Student: The target is VapC, a bacterial ribonuclease. Where on it is the minibinder meant to sit?

Tutor: On a largely helical surface with nonpolar side chains and several arginines. Every structure and outcome here comes from computational prediction, not from an assay.

Student: The target sequence is: MRYLLDTNIVSFHIRRSSAALQRRLRRVRAGSVALSVVTEMELRYGLARDPALRIAPLVEAFLAGITILPLDSDVARAYARARAQLEAKGTPIGPLDLMIGAHALAVGATLVTSDMREFRRIQGLRVVDWTGLSGPAHRT

The starting binder, our first lead, is: MEIISKKVPSEIYDDDDLFEKEVEKRVKEYLKKKGLPSDIEFTFFPNFPFDDKDGATAYIVLPDGELVKILFKKEKKKKQ

Structure prediction before any mutation:
Amino acid sequence: MRYLLDTNIVSFHIRRSSAALQRRLRRVRAGSVALSVVTEMELRYGLARDPALRIAPLVEAFLAGITILPLDSDVARAYARARAQLEAKGTPIGPLDLMIGAHALAVGATLVTSDMREFRRIQGLRVVDWTGLSGPAHRT
Amino acid sequence: MEIISKKVPSEIYDDDDLFEKEVEKRVKEYLKKKGLPSDIEFTFFPNFPFDDKDGATAYIVLPDGELVKILFKKEKKKKQ
Repeated sequence: MRYLLDTNIVSFHIRRSSAALQRRLRRVRAGSVALSVVTEMELRYGLARDPALRIAPLVEAFLAGITILPLDSDVARAYARARAQLEAKGTPIGPLDLMIGAHALAVGATLVTSDMREFRRIQGLRVVDWTGLSGPAHRT
Repeated sequence: MEIISKKVPSEIYDDDDLFEKEVEKRVKEYLKKKGLPSDIEFTFFPNFPFDDKDGATAYIVLPDGELVKILFKKEKKKKQ
């Protein structure tokens, strides 16, 4: 397992709103990409909130075909350390984003995200933006 | 769910711009054959682990909510 996708990346992919993301996903090895269950929670909340969402069948098809990793005690330990470090620096991060970042840390995966500024605050986390939508200093 | 399989020449499959256009063309051909609007949205999973092998997949949501899957497979050239 090499990559976790955050919620916005899944949305970009399903809506086909980034050609760069689509091209990069063509090059990954099958089975090297997964989601945190936290990302699934956010996607399913979006389905529940909008029952008439036209793309709902596409979201369901995507979730059925990708590996989804559960939270466990290794993630809890990574979360606690990351949260303590962020609080000591005075640079807080959204709690769901922190869970996703901690999940990537715990499994040794690179997080694929369009929000490089937020996730780079998490020490030791590798992040990449396959969309190219991050700020100028952080594109990769 | 309806599942359709299409082979794509390797020179088209391996070129990102040509492949994207080929996918759009094949989706529009399917919609036309079924008498459906050509502007129906689809998504494209370009080599994701939804299938057991190399393959890009288009998913079309029909007006009745039914899903159609078009699997694109690379046509291999003969080797020595």

Does Phe19→Arg give this binder better affinity than the current lead has?

Tutor: No, poorer predicted affinity. Phe19, in the binder's second helix, lies against the target's Arg26, and the mutant has no reliable pose. An aromatic ring can stack on arginine, whereas another positive charge probably repels it.

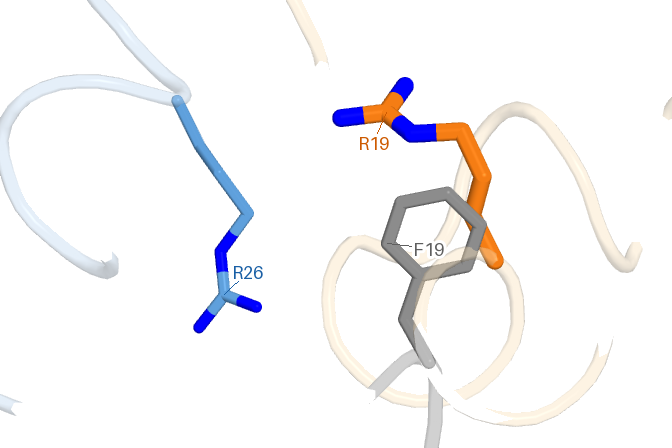
Phe19→Arg beside target Arg26, with the old side chain gray, the new one orange and target residues blue. Only one of the repeated predictions is pictured each time, with dashes for its possible hydrogen bonds; a bond that most other predictions lack is treated as absent in the text.

Student: What's the verdict on Thr43→Ala with Pro49→Leu?

Tutor: Favourable: predicted binding improves, and this becomes the current lead. In the second strand, Ala43 keeps contact with target Leu58 but gives up threonine's hydrogen bonds to the His13 and Ile14 backbone. Loop residue Pro49 only grazed the target, while Leu49 reaches its Phe62 and Ile66. That nonpolar contact may outweigh the loss, though neither mutation is tested alone.

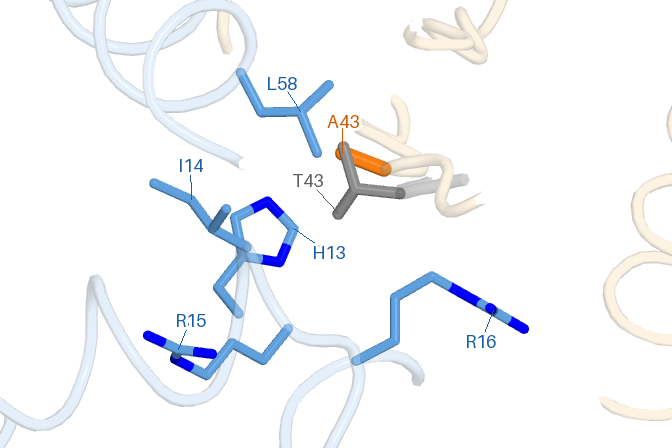
Thr43→Ala near target His13, Ile14 and Leu58.

Student: Asn47→Gln with Phe50→Trp: good idea or bad idea?

Tutor: Neither, really. Predicted binding holds steady, so the lead stays. Both are loop positions: 47 still just brushes target Ala30, and the larger ring at 50 rests on target Gly65 as before.

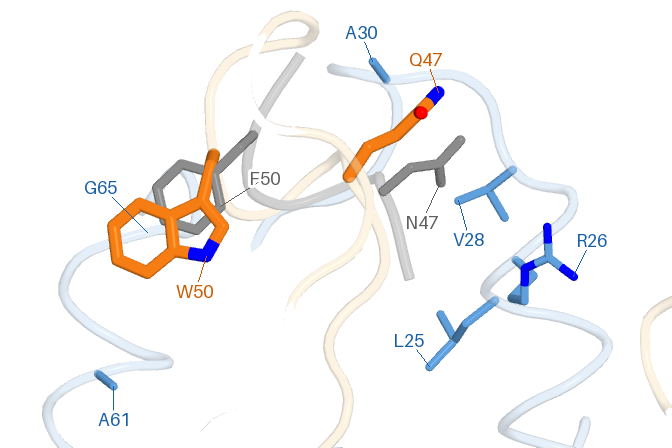
Asn47→Gln and Phe50→Trp near target Ala30 and Gly65.

Student: Is the Pro46→Lys mutant a weaker or stronger partner?

Tutor: Weaker, the prediction suggests. Pro46, in the second strand, sits against target Leu25 and Arg26. Lysine keeps only Arg26, and binder Phe45 loses target Ala61. A compact, uncharged ring probably suits this spot better than a flexible cation.

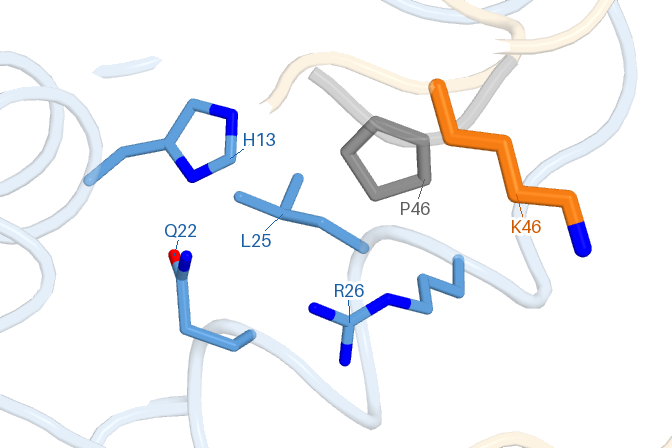
Pro46→Lys near target Leu25 and Arg26.

Student: Does Phe19→Lys improve on the current lead's affinity?

Tutor: No, far poorer predicted affinity, with no trustworthy pose. As with arginine, a positive charge replaces the ring that lay against target Arg26, likely costing packing and adding repulsion.

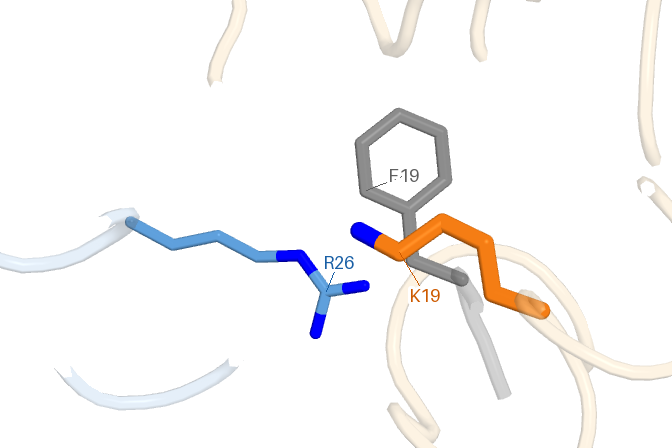
Phe19→Lys beside target Arg26.

Student: What's the verdict on Ala43→Val with Phe48→Met?

Tutor: Unfavourable, with much weaker predicted binding. Ala43 touched target Leu58, and loop residue Phe48 nestled among target His13, Leu25, Val28 and Val33. Valine might crowd its site, or methionine fill the ring's space poorly, but without a dependable pose neither can be singled out.

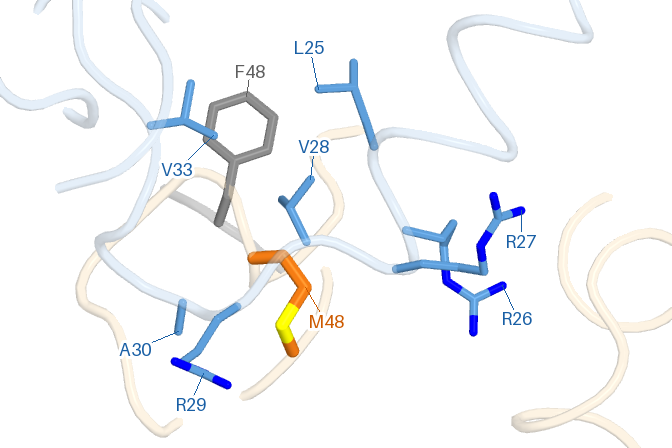
Phe48→Met near target Leu25, Val28 and Val33.

Student: Ile40→Ser with Glu41→Pro: good or bad for binding?

Tutor: Good: predicted affinity rises sharply, making this the current lead. In this loop, Ile40 had no lasting contact, and serine only skims target Arg54. Pro41 packs against that arginine, while Glu41's salt bridge passes to binder Asp39, which adds a backbone hydrogen bond. Binder Phe42 gains a backbone hydrogen bond to target Arg16, though Glu20 loses its salt bridge there. Together, the mutations may set the loop in a better shape.

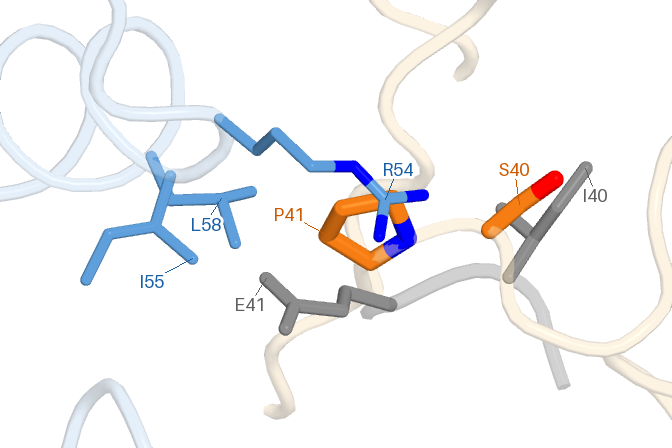
Ile40→Ser and Glu41→Pro near target Arg54, Ile55 and Leu58.

Student: Is Phe48→Tyr with Leu49→Phe a weaker or stronger partner?

Tutor: Apparently neither, by prediction, so the lead stays. Tyr48 keeps target Leu25 and Val28 but drops Val33, and Phe49 meets target Phe62 and Ile66 as leucine did. Bulky side chains still cover much the same surface.

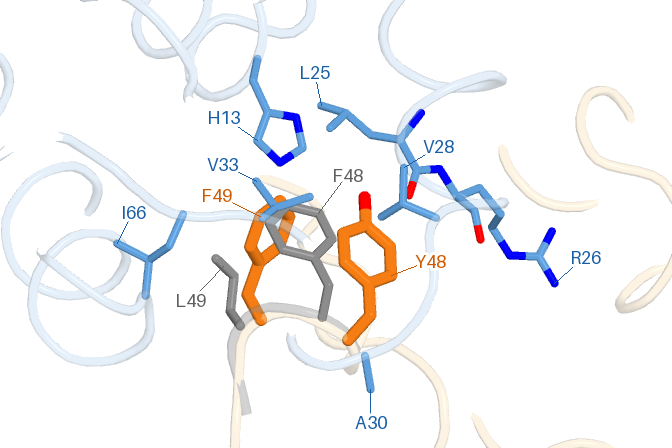
Phe48→Tyr and Leu49→Phe near target Leu25, Val28, Val33 and Ile66.

Student: Do Phe45→Leu and Leu49→Ile give better affinity?

Tutor: No, poorer computed affinity. Phe45, in the second strand, packs against target His13, Ile14, Ala61 and Phe62; leucine scarcely reaches that patch. Ile49 loses hold of target Phe62 and Ile66. New backbone hydrogen bonds elsewhere don't compensate, so shape seems to matter as well as hydrophobicity.

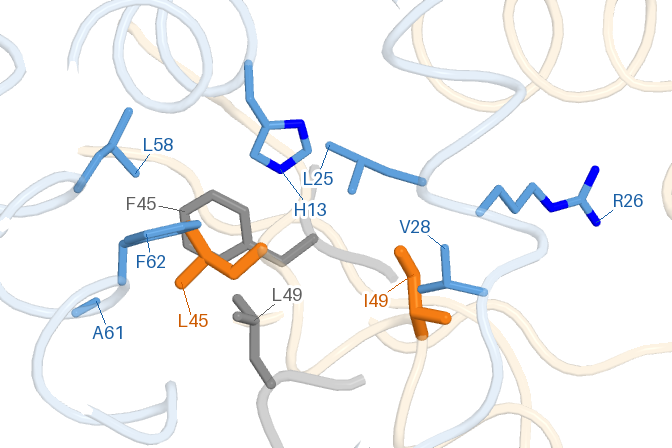
Phe45→Leu and Leu49→Ile near target His13, Leu58, Ala61 and Phe62.

Student: What's the verdict on Leu49→Gln with Leu67→Phe?

Tutor: Unfavourable: modelled binding weakens. Gln49 leaves target Phe62 for Gly65, keeping Ile66, and binder Phe50 loses that glycine. In the fourth strand, Phe67 adds target Leu58 and Ala61 to leucine's Pro57 contact. A polar amide on a nonpolar patch may be the cost, but the mutations aren't separated.

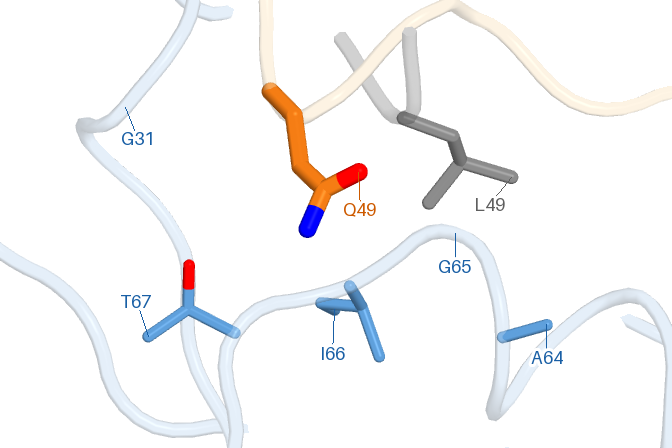
Leu49→Gln near target Gly65 and Ile66, with the old binder laid onto the new pose.

Student: Asp16→Glu with Leu67→Tyr: good idea or bad?

Tutor: Bad idea; predicted binding drops. In the binder's second helix, Glu16 still touches target Arg23 but loses aspartate's salt bridge to Arg26. Tyr67 moves from target Pro57 to Ala61, and binder Leu49 loses Phe62. The longer acid may misplace its charge, or the ring may disturb the fit.

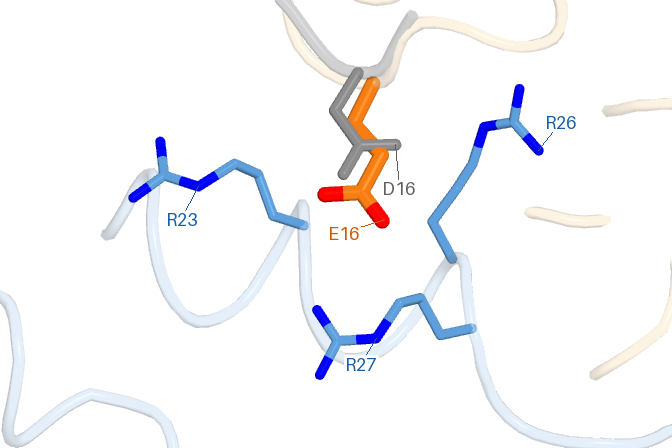
Asp16→Glu near target Arg23, Arg26 and Arg27.

Student: Is Phe19→Gln with Phe42→Leu a weaker or stronger partner?

Tutor: Much weaker, as modelled. Gln19 makes no lasting contact where the ring met target Arg26. In the second strand, Leu42 loses phenylalanine's packing and backbone hydrogen bond to target Arg16. Binder Asp16 and Asp17 also let go of Arg23. Either mutation could contribute, but since glutamine is neutral, the ring at 19 may matter beyond avoiding repulsion.

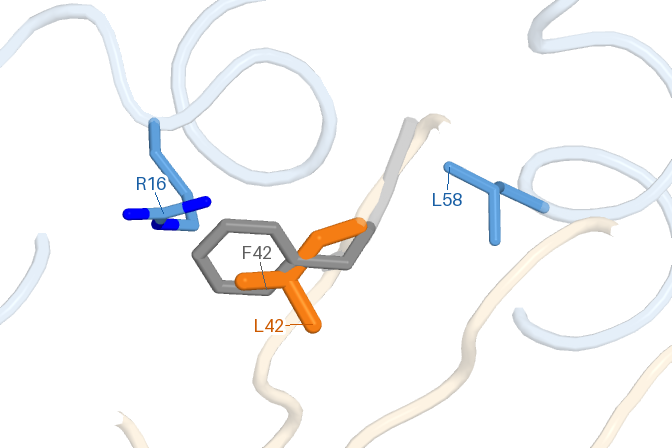
Phe42→Leu near target Arg16 and Leu58.

Student: Does Phe44→Leu give better affinity than the current lead has?

Tutor: Yes, better predicted affinity, and it takes over as lead. Either side chain at this strand position only brushes target His13, Arg16 and Gln22, so direct contacts don't explain it. Elsewhere, binder Glu20 regains its salt bridge to Arg16, Phe48 shifts from Leu25 to Ala30, and Leu49 adds Val33, while Phe42's hydrogen bond and Phe45's contact with Ala61 go. Perhaps the binder settles differently.

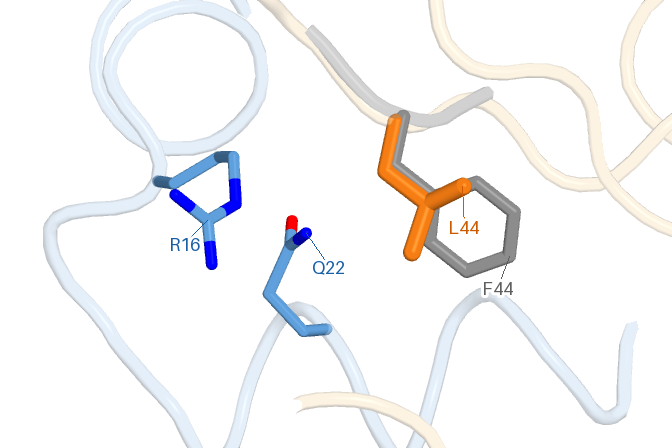
Phe44→Leu near target Arg16 and Gln22.

Student: What's the verdict on Asp16→Arg with Phe45→Asn?

Tutor: Unfavourable, with far weaker predicted binding. The binder's new arginine makes a backbone hydrogen bond to target Arg26, but the salt bridges to Arg26 and Arg27 vanish and its charge sits near Arg27. Small, polar Asn45 hardly reaches target His13 and Phe62, and neighbouring Pro46 loses its packing. Both changes plausibly hurt.

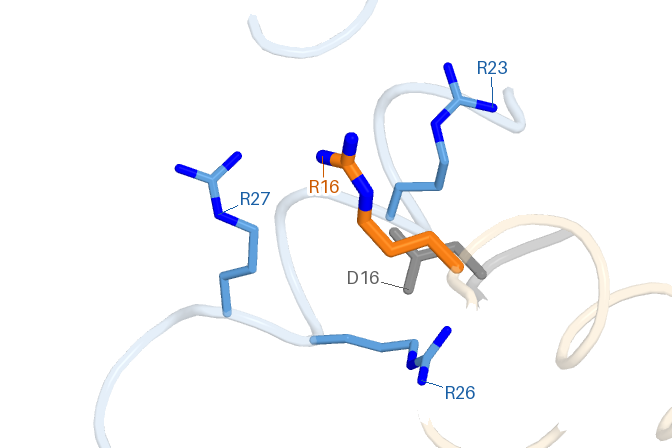
Asp16→Arg near target Arg23, Arg26 and Arg27.

Student: Leu44→Arg with Leu49→Phe: good or bad?

Tutor: Bad; predicted binding drops steeply and the pose becomes uncertain. Leu44 lay near target Arg16, and Leu49 against target Val33, Phe62 and Ile66. Phe49 was tolerated earlier alongside Tyr48, so suspicion falls on a positive charge near Arg16, though that was a different lead.

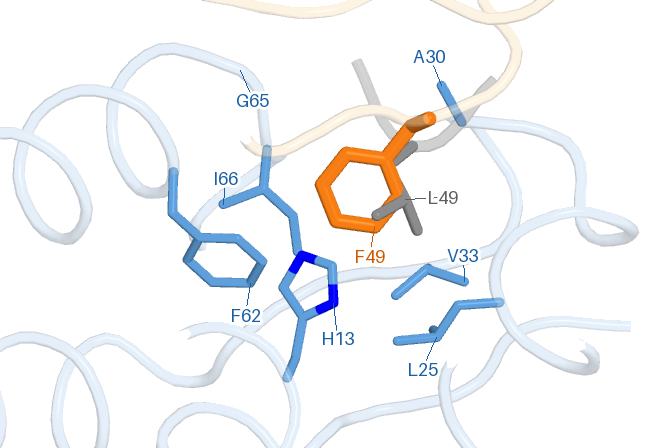
Leu49→Phe near target Val33, Phe62 and Ile66.

Student: Is Asp15→Leu with Gly65→Lys a weaker or stronger partner?

Tutor: Weaker, by prediction. Binder loop position 15 only grazes target Arg26 either way, and Lys65, in the binder's fourth strand, gains packing on target Pro57. The contacts don't explain the drop, but the pair makes the binder less negative against an arginine-rich surface.

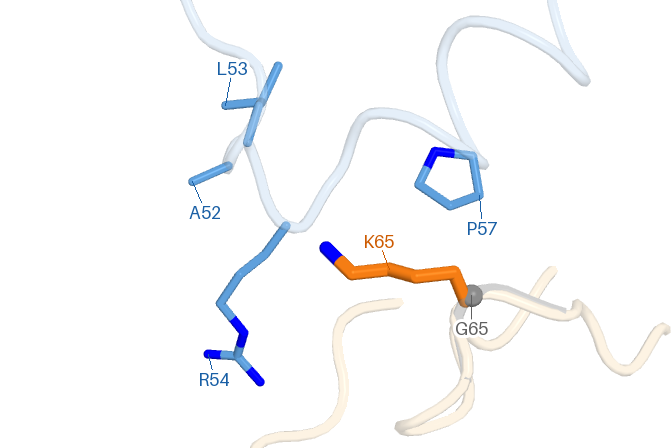
Gly65→Lys near target Arg54 and Pro57.

Student: Do Glu24→Leu and Phe45→Tyr give better affinity?

Tutor: No, poorer predicted affinity. In the second helix, Leu24 gives up glutamate's packing and salt bridge with target Arg16, and binder Glu20's bridge goes too. Tyr45 keeps the ring's contacts and adds a hydrogen bond to target Leu58's backbone. The lost charge pairs look the likelier cause.

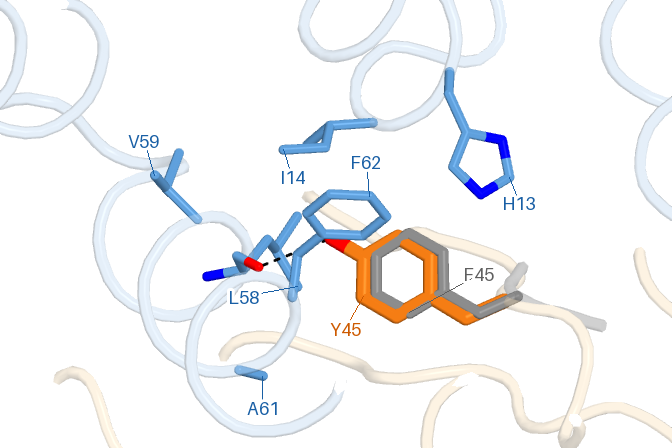
Phe45→Tyr near target His13, Ile14, Leu58 and Phe62.

Student: What's the verdict on Tyr13→Trp with Phe48→Leu?

Tutor: Neutral. Predicted binding is about unchanged, and the lead stays. Position 13, in the binder's first helix, keeps its hydrogen bond to target Arg26, which uses backbone and so needn't depend on the ring. Leu48 only skims target Val28 and Ala30, where phenylalanine packed, at no evident net cost.

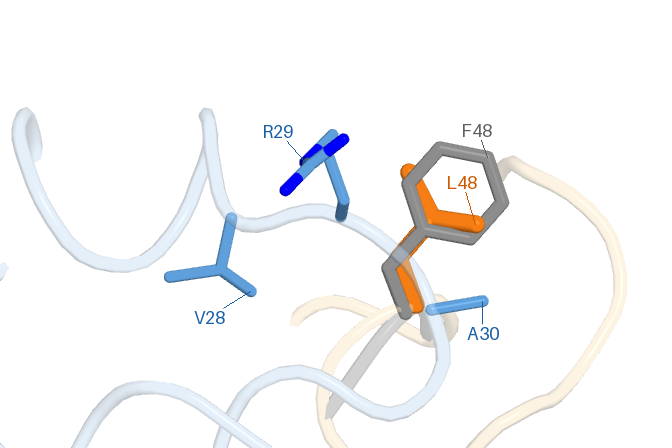
Phe48→Leu near target Val28, Arg29 and Ala30.

Student: Phe50→Leu with Leu67→Val: good idea or bad?

Tutor: Bad idea; computed binding drops. Leu50 still meets target Phe62, Gly65 and Ile66, but Val67 hardly reaches target Pro57. Both side chains shrink, so either may leave the fit looser.

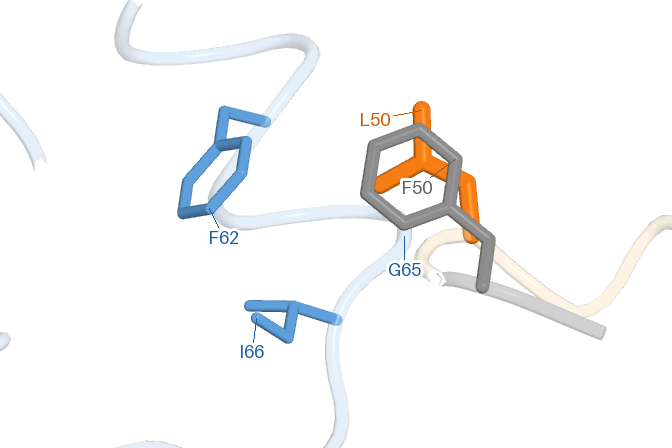
Phe50→Leu near target Phe62, Gly65 and Ile66.

Student: Which design is best overall?

Tutor: The one carrying Ile40→Ser, Glu41→Pro, Thr43→Ala, Phe44→Leu and Pro49→Leu. It has a confidently modelled interface and is predicted to bind far better than the start: MEIISKKVPSEIYDDDDLFEKEVEKRVKEYLKKKGLPSDSPFALFPNFLFDDKDGATAYIVLPDGELVKILFKKEKKKKQ

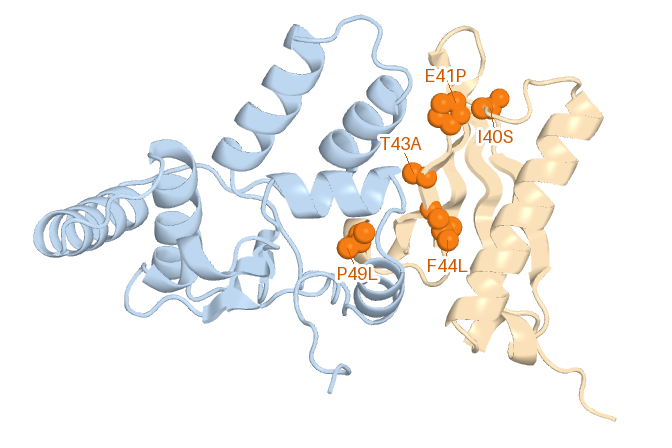
The final complex, target pale blue and binder pale orange, with side chains that differ from the start as orange spheres.

Student: So what does this target want from a binder?

Tutor: The predictions favour a nonpolar centre flanked by partners for the target's arginines. In the centre, they favour a ring at binder position 45 against target His13, Ile14 and Phe62, proline at 46 against Leu25 and Arg26, and large hydrophobic side chains at 49 and 50 over Phe62 and Ile66. Small Ala43 sits by target Leu58, and Leu67 by Pro57.

Around that, they favour binder Phe19 against Arg26 and Phe42 against Arg16, with acids nearby: Asp16 and Asp17 for target Arg23, Arg26 and Arg27, Glu20 and Glu24 for Arg16, and Asp39, beside Ser40 and Pro41, for Arg54. Leucine is preferred to phenylalanine at 44, while 13, 47 and 48 tolerate some substitutions.

They disfavour positive charges near those arginines, removing the acids, replacing Phe19, and putting small or polar residues at 45 or 49. Positions 19, 44 and 46 have the clearest support, since only they are changed alone.